Researcher: This site on a Post-SET domain-containing protein mixes greasy side chains with charged groups and exposed backbone. A binder has to cover the former without stranding polar atoms away from water.

The target sequence is MDSEVRFIYLEVFLVLYPSLFGSDPLFPSALDFEVRAKDETAGSGVFTFRSWQQGEVLARMSGHVIDEVRQHTLQISPDQHNFDPYFSGYFLHSCEPNISLDMNTMLVTALSDIPSHSWLYMDYAETEDYLFKSFPCGCATPSCRGWVYGRLQQPEAELSAEQAGYAGMLGDRS

Our starting minibinder, 68 residues long, is NRRAELLSTPEARKFLAELKDYPKEERQELLNQFYFIQRQKAAEASGDKDYAKEQDNFTEEEVEALLQ

Co-folded model of the target and the binder:
């Protein structure tokens, strides 16, 4: 098998993961999703072109598991993080998220009906114990907590909001 | 063993042949991502819902040995 053989993964280039890695029927389709620049504050996020019903599985995440927090990681357990620089590492934060992540099965599920042409939002506090840098939340939802920090980074831990981000954050995708 | 089983498939042989065309400094991460995907497929077939909690990554030396 060499460079002259047509590779089967040309038939599956409609997913966000590089074709080099092969195919999976649940990988995020490029027809359904795009990693897209949003603005200077948020950077890039994951945009969906189609609508989804509450409870519908959007995609399976992939990557590989490492023992540190980096840009584009999502925590699986206290010592293990999935590194995904193609899809899930770009999910934006909202205090009223529209997706849920199961970091054991790696499935992304709609928490509510999602209209077509929407940004996808998770709640970083649902997975991350520590963020490398806390930041002011821009989600503008009624339930907005004002700041985004890891679930083990609490304001009552006697640090100012600006100082709290230094305590445990090793990677930042915001 | 699992590494040998998952990396002896036709798909894995094609991947490994192509991997040799990439810069050496990129090969470790690419192999680890490909291998994780093979583990995901195997886990789905066997019903293993805890596969993502297992860290099994190739070192730089192991990648080089595999590509000899």

Modeller: All structures and outcomes here come from a prediction model, so real binding may differ.

Researcher: Each mutant is built on the baseline, the best design so far, and changes always refer to the binder. Is my colleague right that Gln55→Phe weakens binding?

Modeller: Yes, the predicted loss is large. Gln55, in a loop, rests against the target's Val65 and Ile66. Phenylalanine might seem suited to those greasy neighbours, but the mutant has no reliable bound structure. Perhaps a rigid ring fits poorly where a flexible chain lay.

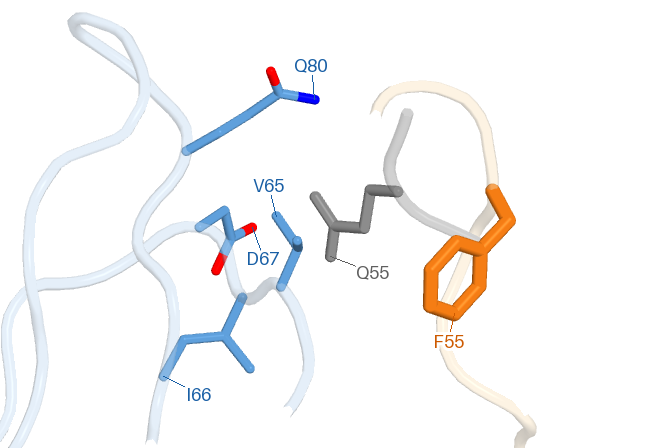
Gln55→Phe overlaid on the baseline pose near the target's Val65 and Ile66, with the old side chain gray, the new one orange and target residues blue. Each close-up shows one of several predicted models, with close polar atoms joined by dashes; the text counts only contacts that most of the models share.

Researcher: How would you characterise Glu29→Lys?

Modeller: Predicted binding is badly impaired. Glu29, in helix 3, lies against the target's His64 and Phe83, whereas lysine only grazes His64. Binder Phe36 also loses His64, and Gln55 loses Ile66. Reversing the charge may unsettle the wider interface.

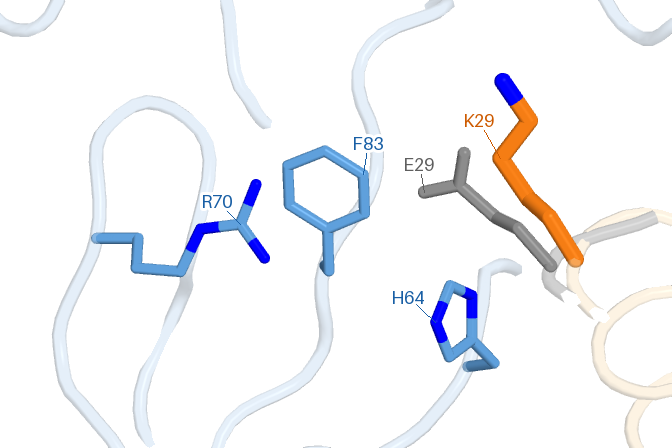
Glu29→Lys with the target's His64, Arg70 and Phe83.

Researcher: What happens with Glu29→Met?

Modeller: Binding probably deteriorates sharply. No dependable pose replaces glutamate's packing on the target's His64 and Phe83. Methionine is neutral, so avoiding positive charge seems insufficient.

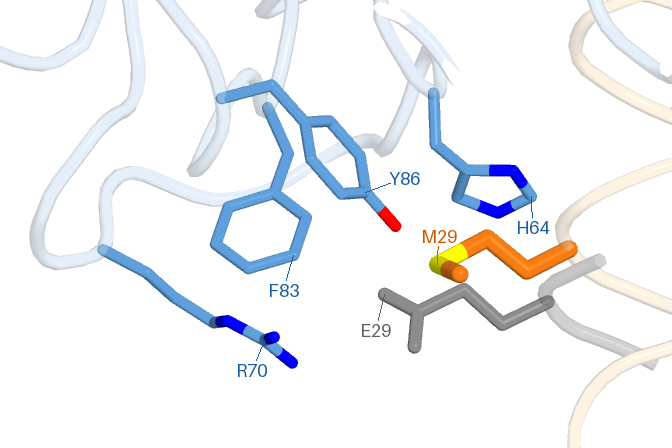
Glu29→Met with the target's His64, Arg70, Phe83 and Tyr86.

Researcher: Does Glu18→Arg + Ala52→Ser make a weaker binder?

Modeller: Yes, much weaker in the prediction. Glu18, in helix 2, only brushes the target's Leu20, while Ala52, in helix 4, sits against its Ile76 and Met106. A hydroxyl might suit that greasy spot poorly, but the mutant's placement is uncertain and either change could be responsible.

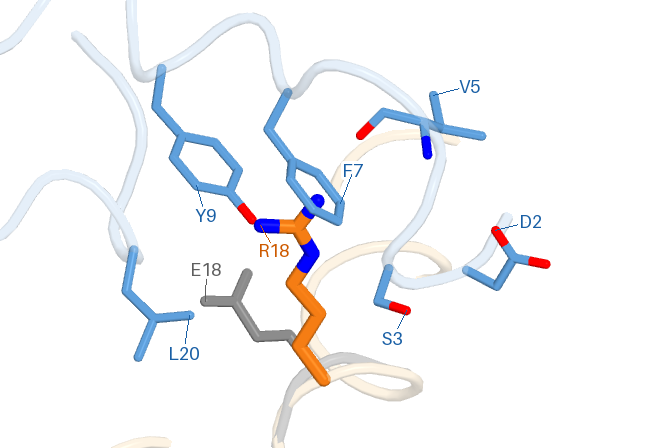
Glu18→Arg overlaid on the baseline pose, with target residues including Phe7, Tyr9 and Leu20.

Researcher: What is your verdict on Glu29→Leu?

Modeller: Strongly unfavourable, by prediction, with no trustworthy pose. Another hydrophobic residue fails to replace glutamate beside the target's His64 and Phe83, suggesting that the carboxylate matters beyond simple packing.

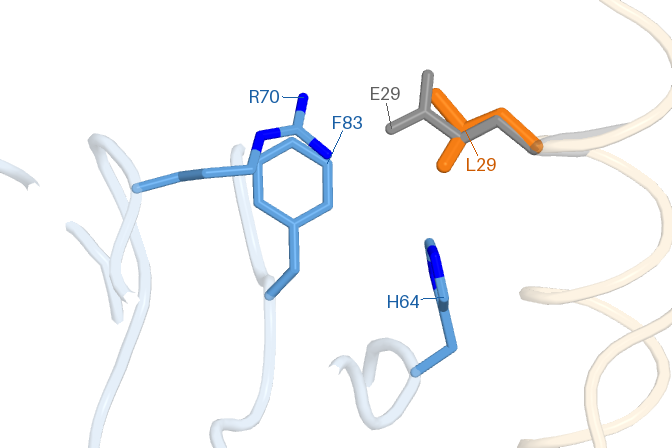
Glu29→Leu overlaid on the baseline pose near the target's His64, Arg70 and Phe83.

Researcher: My colleague expects poorer binding from Gln33→Glu + Lys49→Gln. Do you agree?

Modeller: Yes, it is predicted to be far poorer. Gln33, in helix 3, nestles against the target's Phe21, Gly63 and Tyr86, while Lys49, in helix 4, hardly reaches its Asn104. Burying a charge at 33 could be costly, but this pair docks too uncertainly to separate the changes.

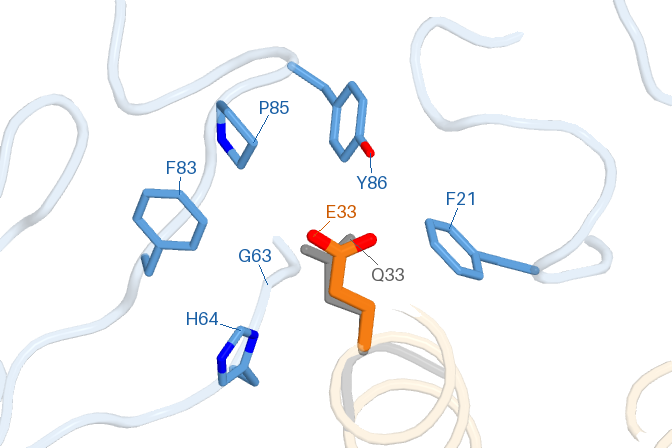
Gln33→Glu overlaid on the baseline pose near the target's Phe21, Gly63 and Tyr86.

Researcher: How does Phe15→Val fare?

Modeller: Expected binding is severely impaired. Phe15, in helix 2, covers the target's Leu20 and Phe21. The mutant finds no convincing pose, plausibly because valine is too short to cover that hydrophobic patch.

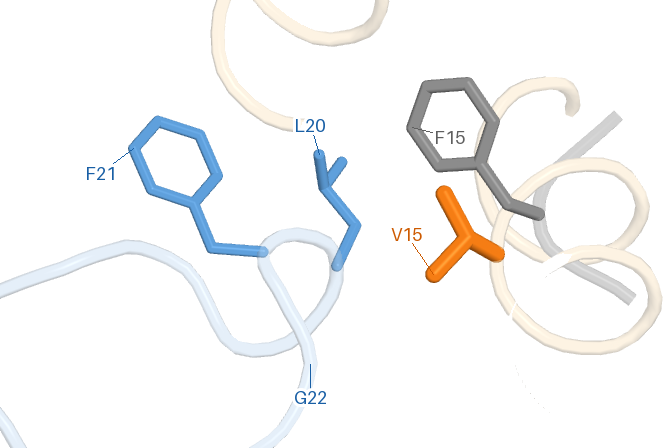
Phe15→Val with the target's Leu20, Phe21 and Gly22.

Researcher: What happens when the binder carries Phe36→Ser?

Modeller: Predicted binding improves. Phe36, in helix 3, lay across the target's Gly63, His64, Val65 and Met106. Serine keeps the His64 contact and hydrogen-bonds to the Gly63 backbone, so a small polar group may suit this spot better than a ring.

Elsewhere, binder Glu29 and Asn57 gain hydrogen bonds to His64, and Leu30 meets the target's Pro18. Binder Gln40 loses its bonds to Met61 and Ser62, while Glu44 no longer sits near the like-charged Asp24. This mutant becomes the baseline.

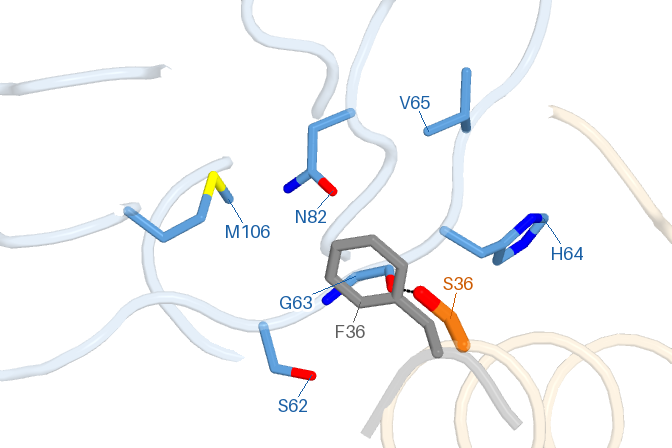
Phe36→Ser with the target's Gly63, His64, Val65 and Met106.

Researcher: Does Glu29→Asp + Gln33→Arg weaken it?

Modeller: Yes, greatly, according to the model, which cannot place it securely. In the baseline, Glu29 hydrogen-bonds to the target's His64 and Gln33 to its Ser62. Aspartate may fall short, or arginine may crowd the space by Phe21 and Tyr86.

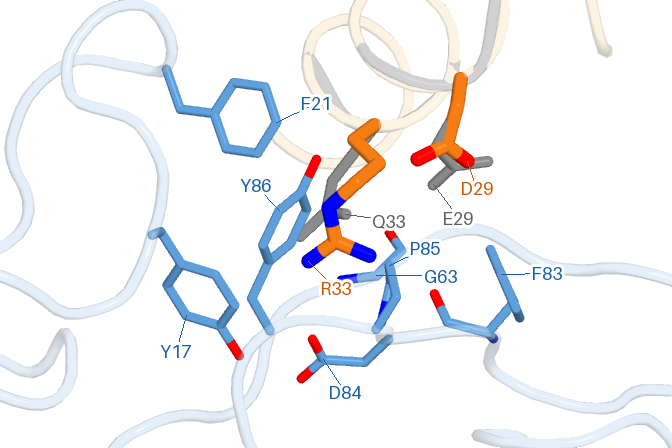
Gln33→Arg + Glu29→Asp overlaid on the baseline pose near the target's Phe21, Phe83 and Tyr86.

Researcher: Your verdict on Ile37→Thr?

Modeller: Unfavourable, with a large predicted drop. Ile37, in helix 3, packs against the target's Phe21 and Phe27. Threonine trades that for a hydrogen bond to Ser62, and binder Asn57 loses its bond to His64. The new bond apparently cannot repay the lost hydrophobic contact.

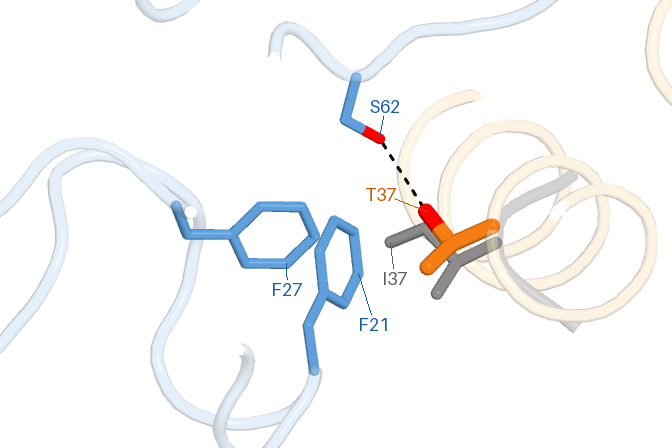
Ile37→Thr with the target's Phe21, Phe27 and Ser62.

Researcher: Is Gln33→Glu alone worse than the baseline, as my colleague thinks?

Modeller: Yes, far worse in the model, with no settled pose. Glutamate keeps glutamine's shape but swaps an amide that can donate hydrogen bonds for a negative charge. That probably suits neither the target's Gly63 backbone nor its Phe21 and Tyr86 rings.

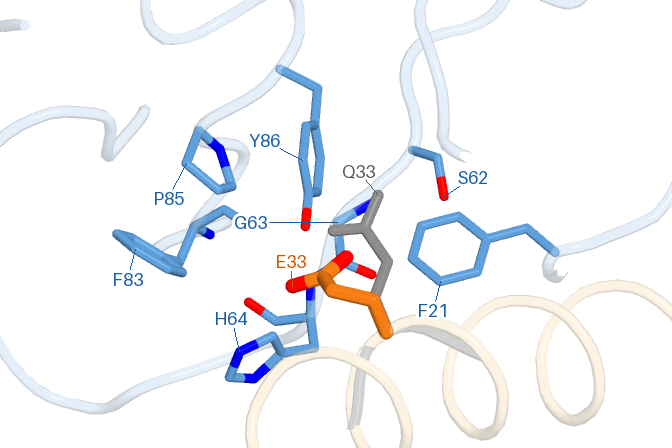
Gln33→Glu overlaid on the baseline pose near the target's Phe21, Ser62, Gly63 and Tyr86.

Researcher: Characterise Ser36→Thr + Asn57→Thr.

Modeller: Computed binding is heavily impaired, and the pose is doubtful. Ser36 bonds to the target's Gly63 backbone, and loop residue Asn57 to its His64 and Val65 backbone. Threonine can hydrogen-bond too, but its branching might spoil the geometry at either position.

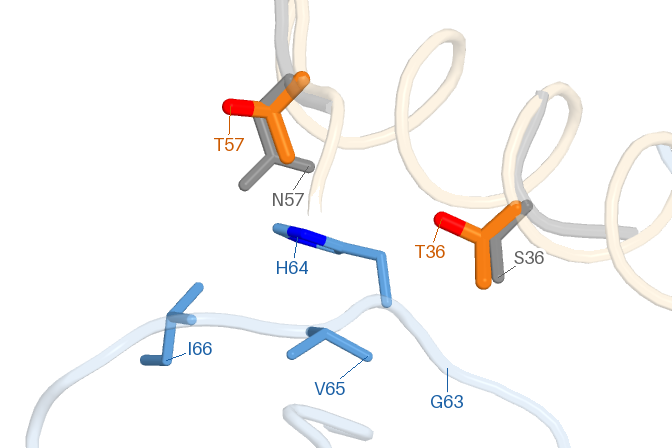
Ser36→Thr + Asn57→Thr overlaid on the baseline pose near the target's Gly63, His64 and Val65.

Researcher: What follows from Asp21→Lys + Gln55→Leu?

Modeller: Binding probably falls steeply, and no credible pose emerges. Binder Asp21, in helix 2, has no lasting target contact, while Gln55 lies on the target's Val65 and Ile66. As with phenylalanine, a greasier residue at 55 may fit badly, though the charge reversal could also matter.

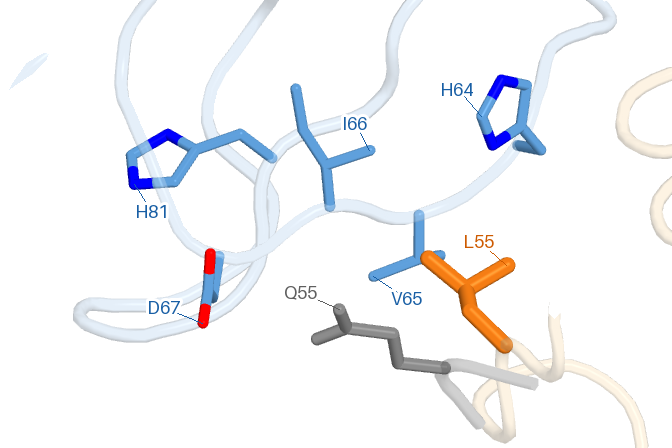
Gln55→Leu overlaid on the baseline pose near the target's Val65 and Ile66.

Researcher: Is Phe34→Ser + Glu54→Gln a weaker binder?

Modeller: Yes, it is predicted to be much weaker, with no reliable placement. Phe34, in helix 3, contacts the target's Phe21, whereas loop residue Glu54 only skims its Val65. Losing the ring is the likelier cause, but it is not isolated.

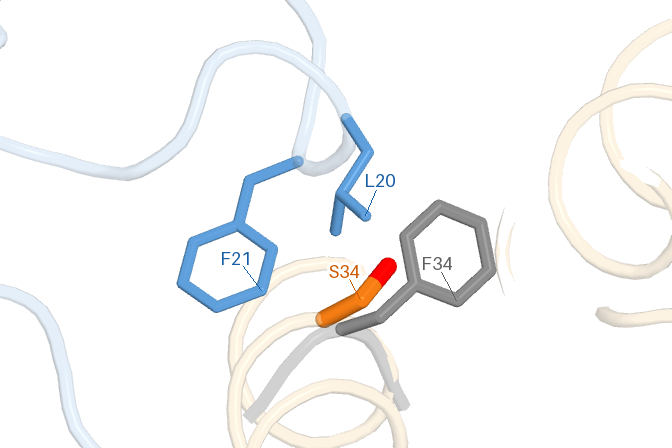
Phe34→Ser overlaid on the baseline pose near the target's Leu20 and Phe21.

Researcher: What verdict would you give Asn32→Leu + Gln33→His?

Modeller: Favourable, as predicted binding rises. Leu32, in helix 3, packs on the target's His64 as asparagine did. His33 keeps glutamine's contacts with Phe21, Gly63 and Tyr86 and its bond to Ser62, adding packing on Tyr17 and Ser62 and a hydrogen bond to the Gly63 backbone. A polar ring plausibly serves both aromatic and polar neighbours, although the two changes share the credit.

Binder Leu30 loses Pro18, and Asn57 loses its bonds to His64 and Val65. This mutant is the new baseline.

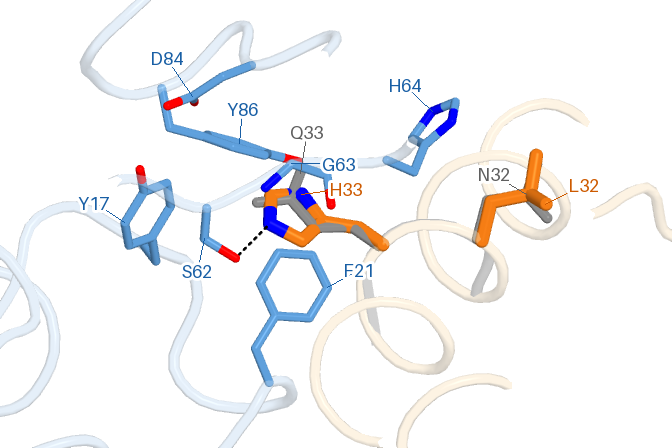
Gln33→His + Asn32→Leu with the target's Tyr17, Phe21, Ser62, Gly63, His64 and Tyr86.

Researcher: My colleague suspects Glu29→Lys weakens this baseline. Does it?

Modeller: Yes, the expected loss is large. Glu29 now forms a salt bridge with the target's Arg70. Lysine holds no steady contact and the binder shifts, consistent with losing that attraction.

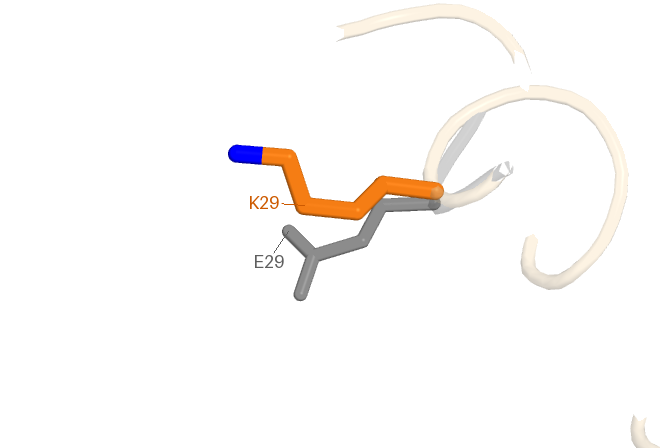
Glu29→Lys with the old binder overlaid on the new pose and no target residue close enough to draw.

Researcher: How would you describe Lys53→Val?

Modeller: Predicted binding is essentially unchanged. Lys53, in helix 4, packs on the target's Ile76 and Asn104 and bonds to the Met103 and Asn104 backbone. Valine gives up Met103 and Asn104, but keeps Ile76 and the backbone bond to Gln80, and packs on Gln80 too. Binder Tyr51 may compensate by packing on Ile76 and bonding to Asn82 and the Asn104 backbone. The baseline keeps lysine.

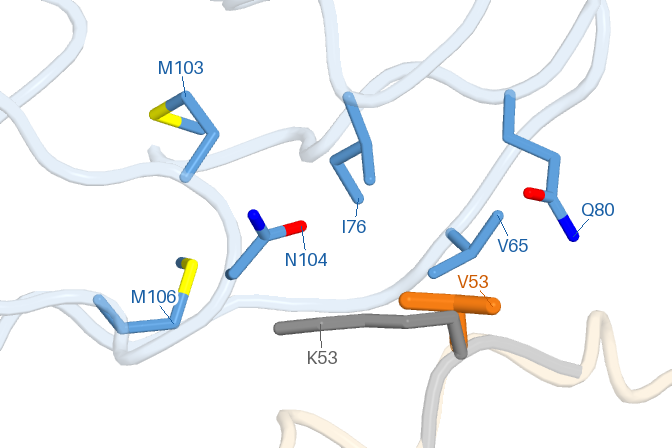
Lys53→Val with the target's Ile76, Gln80, Met103 and Asn104.

Researcher: What happens with Tyr22→Met + Glu29→Tyr?

Modeller: Binding probably worsens greatly, and the pose is unresolved. The pair removes a loop ring resting on the target's Leu20 and the acid paired with its Arg70. Either loss could account for it.

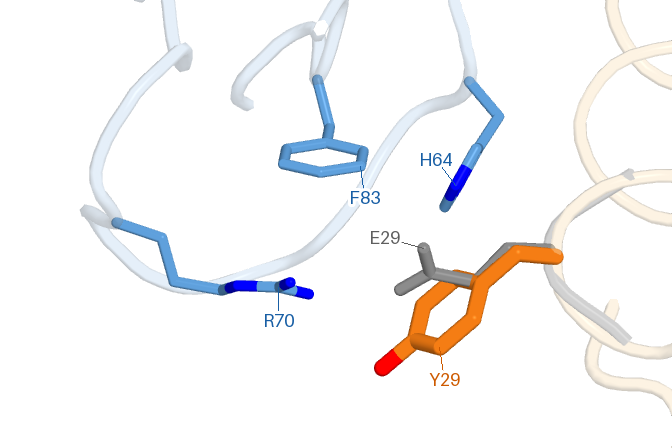
Glu29→Tyr overlaid on the baseline pose near the target's His64, Arg70 and Phe83.

Researcher: Which design is best overall?

Modeller: The one with Asn32→Leu + Gln33→His + Phe36→Ser. It is predicted to bind far better than the start, with a confidently modelled interface.

Its sequence is NRRAELLSTPEARKFLAELKDYPKEERQELLLHFYSIQRQKAAEASGDKDYAKEQDNFTEEEVEALLQ

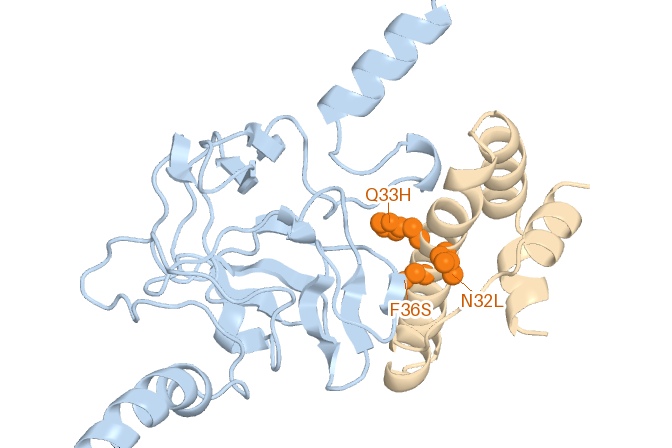
The final complex, with the target pale blue, the binder pale orange and side chains that differ from the start as orange spheres.

Researcher: So what does this target want?

Modeller: The predictions favour large hydrophobic side chains over its Leu20, Phe21 and Phe27, supplied by binder Phe15, Tyr22, Leu30, Phe34 and Ile37. Along its Ser62 to His64 stretch, they favour hydrogen bonding from a small serine at 36 and a histidine at 33, the latter supported only together with Leu32. Binder Glu29 and Glu44 pair with the target's Arg70 and Arg60, though position 44 is untested. Gln55 is best kept against Val65 and Ile66, while position 53 accepts lysine or valine.

The predictions argue against shrinking Phe15 or Ile37, replacing Glu29, putting an acid at 33, or placing a bulky ring at 36 or 55.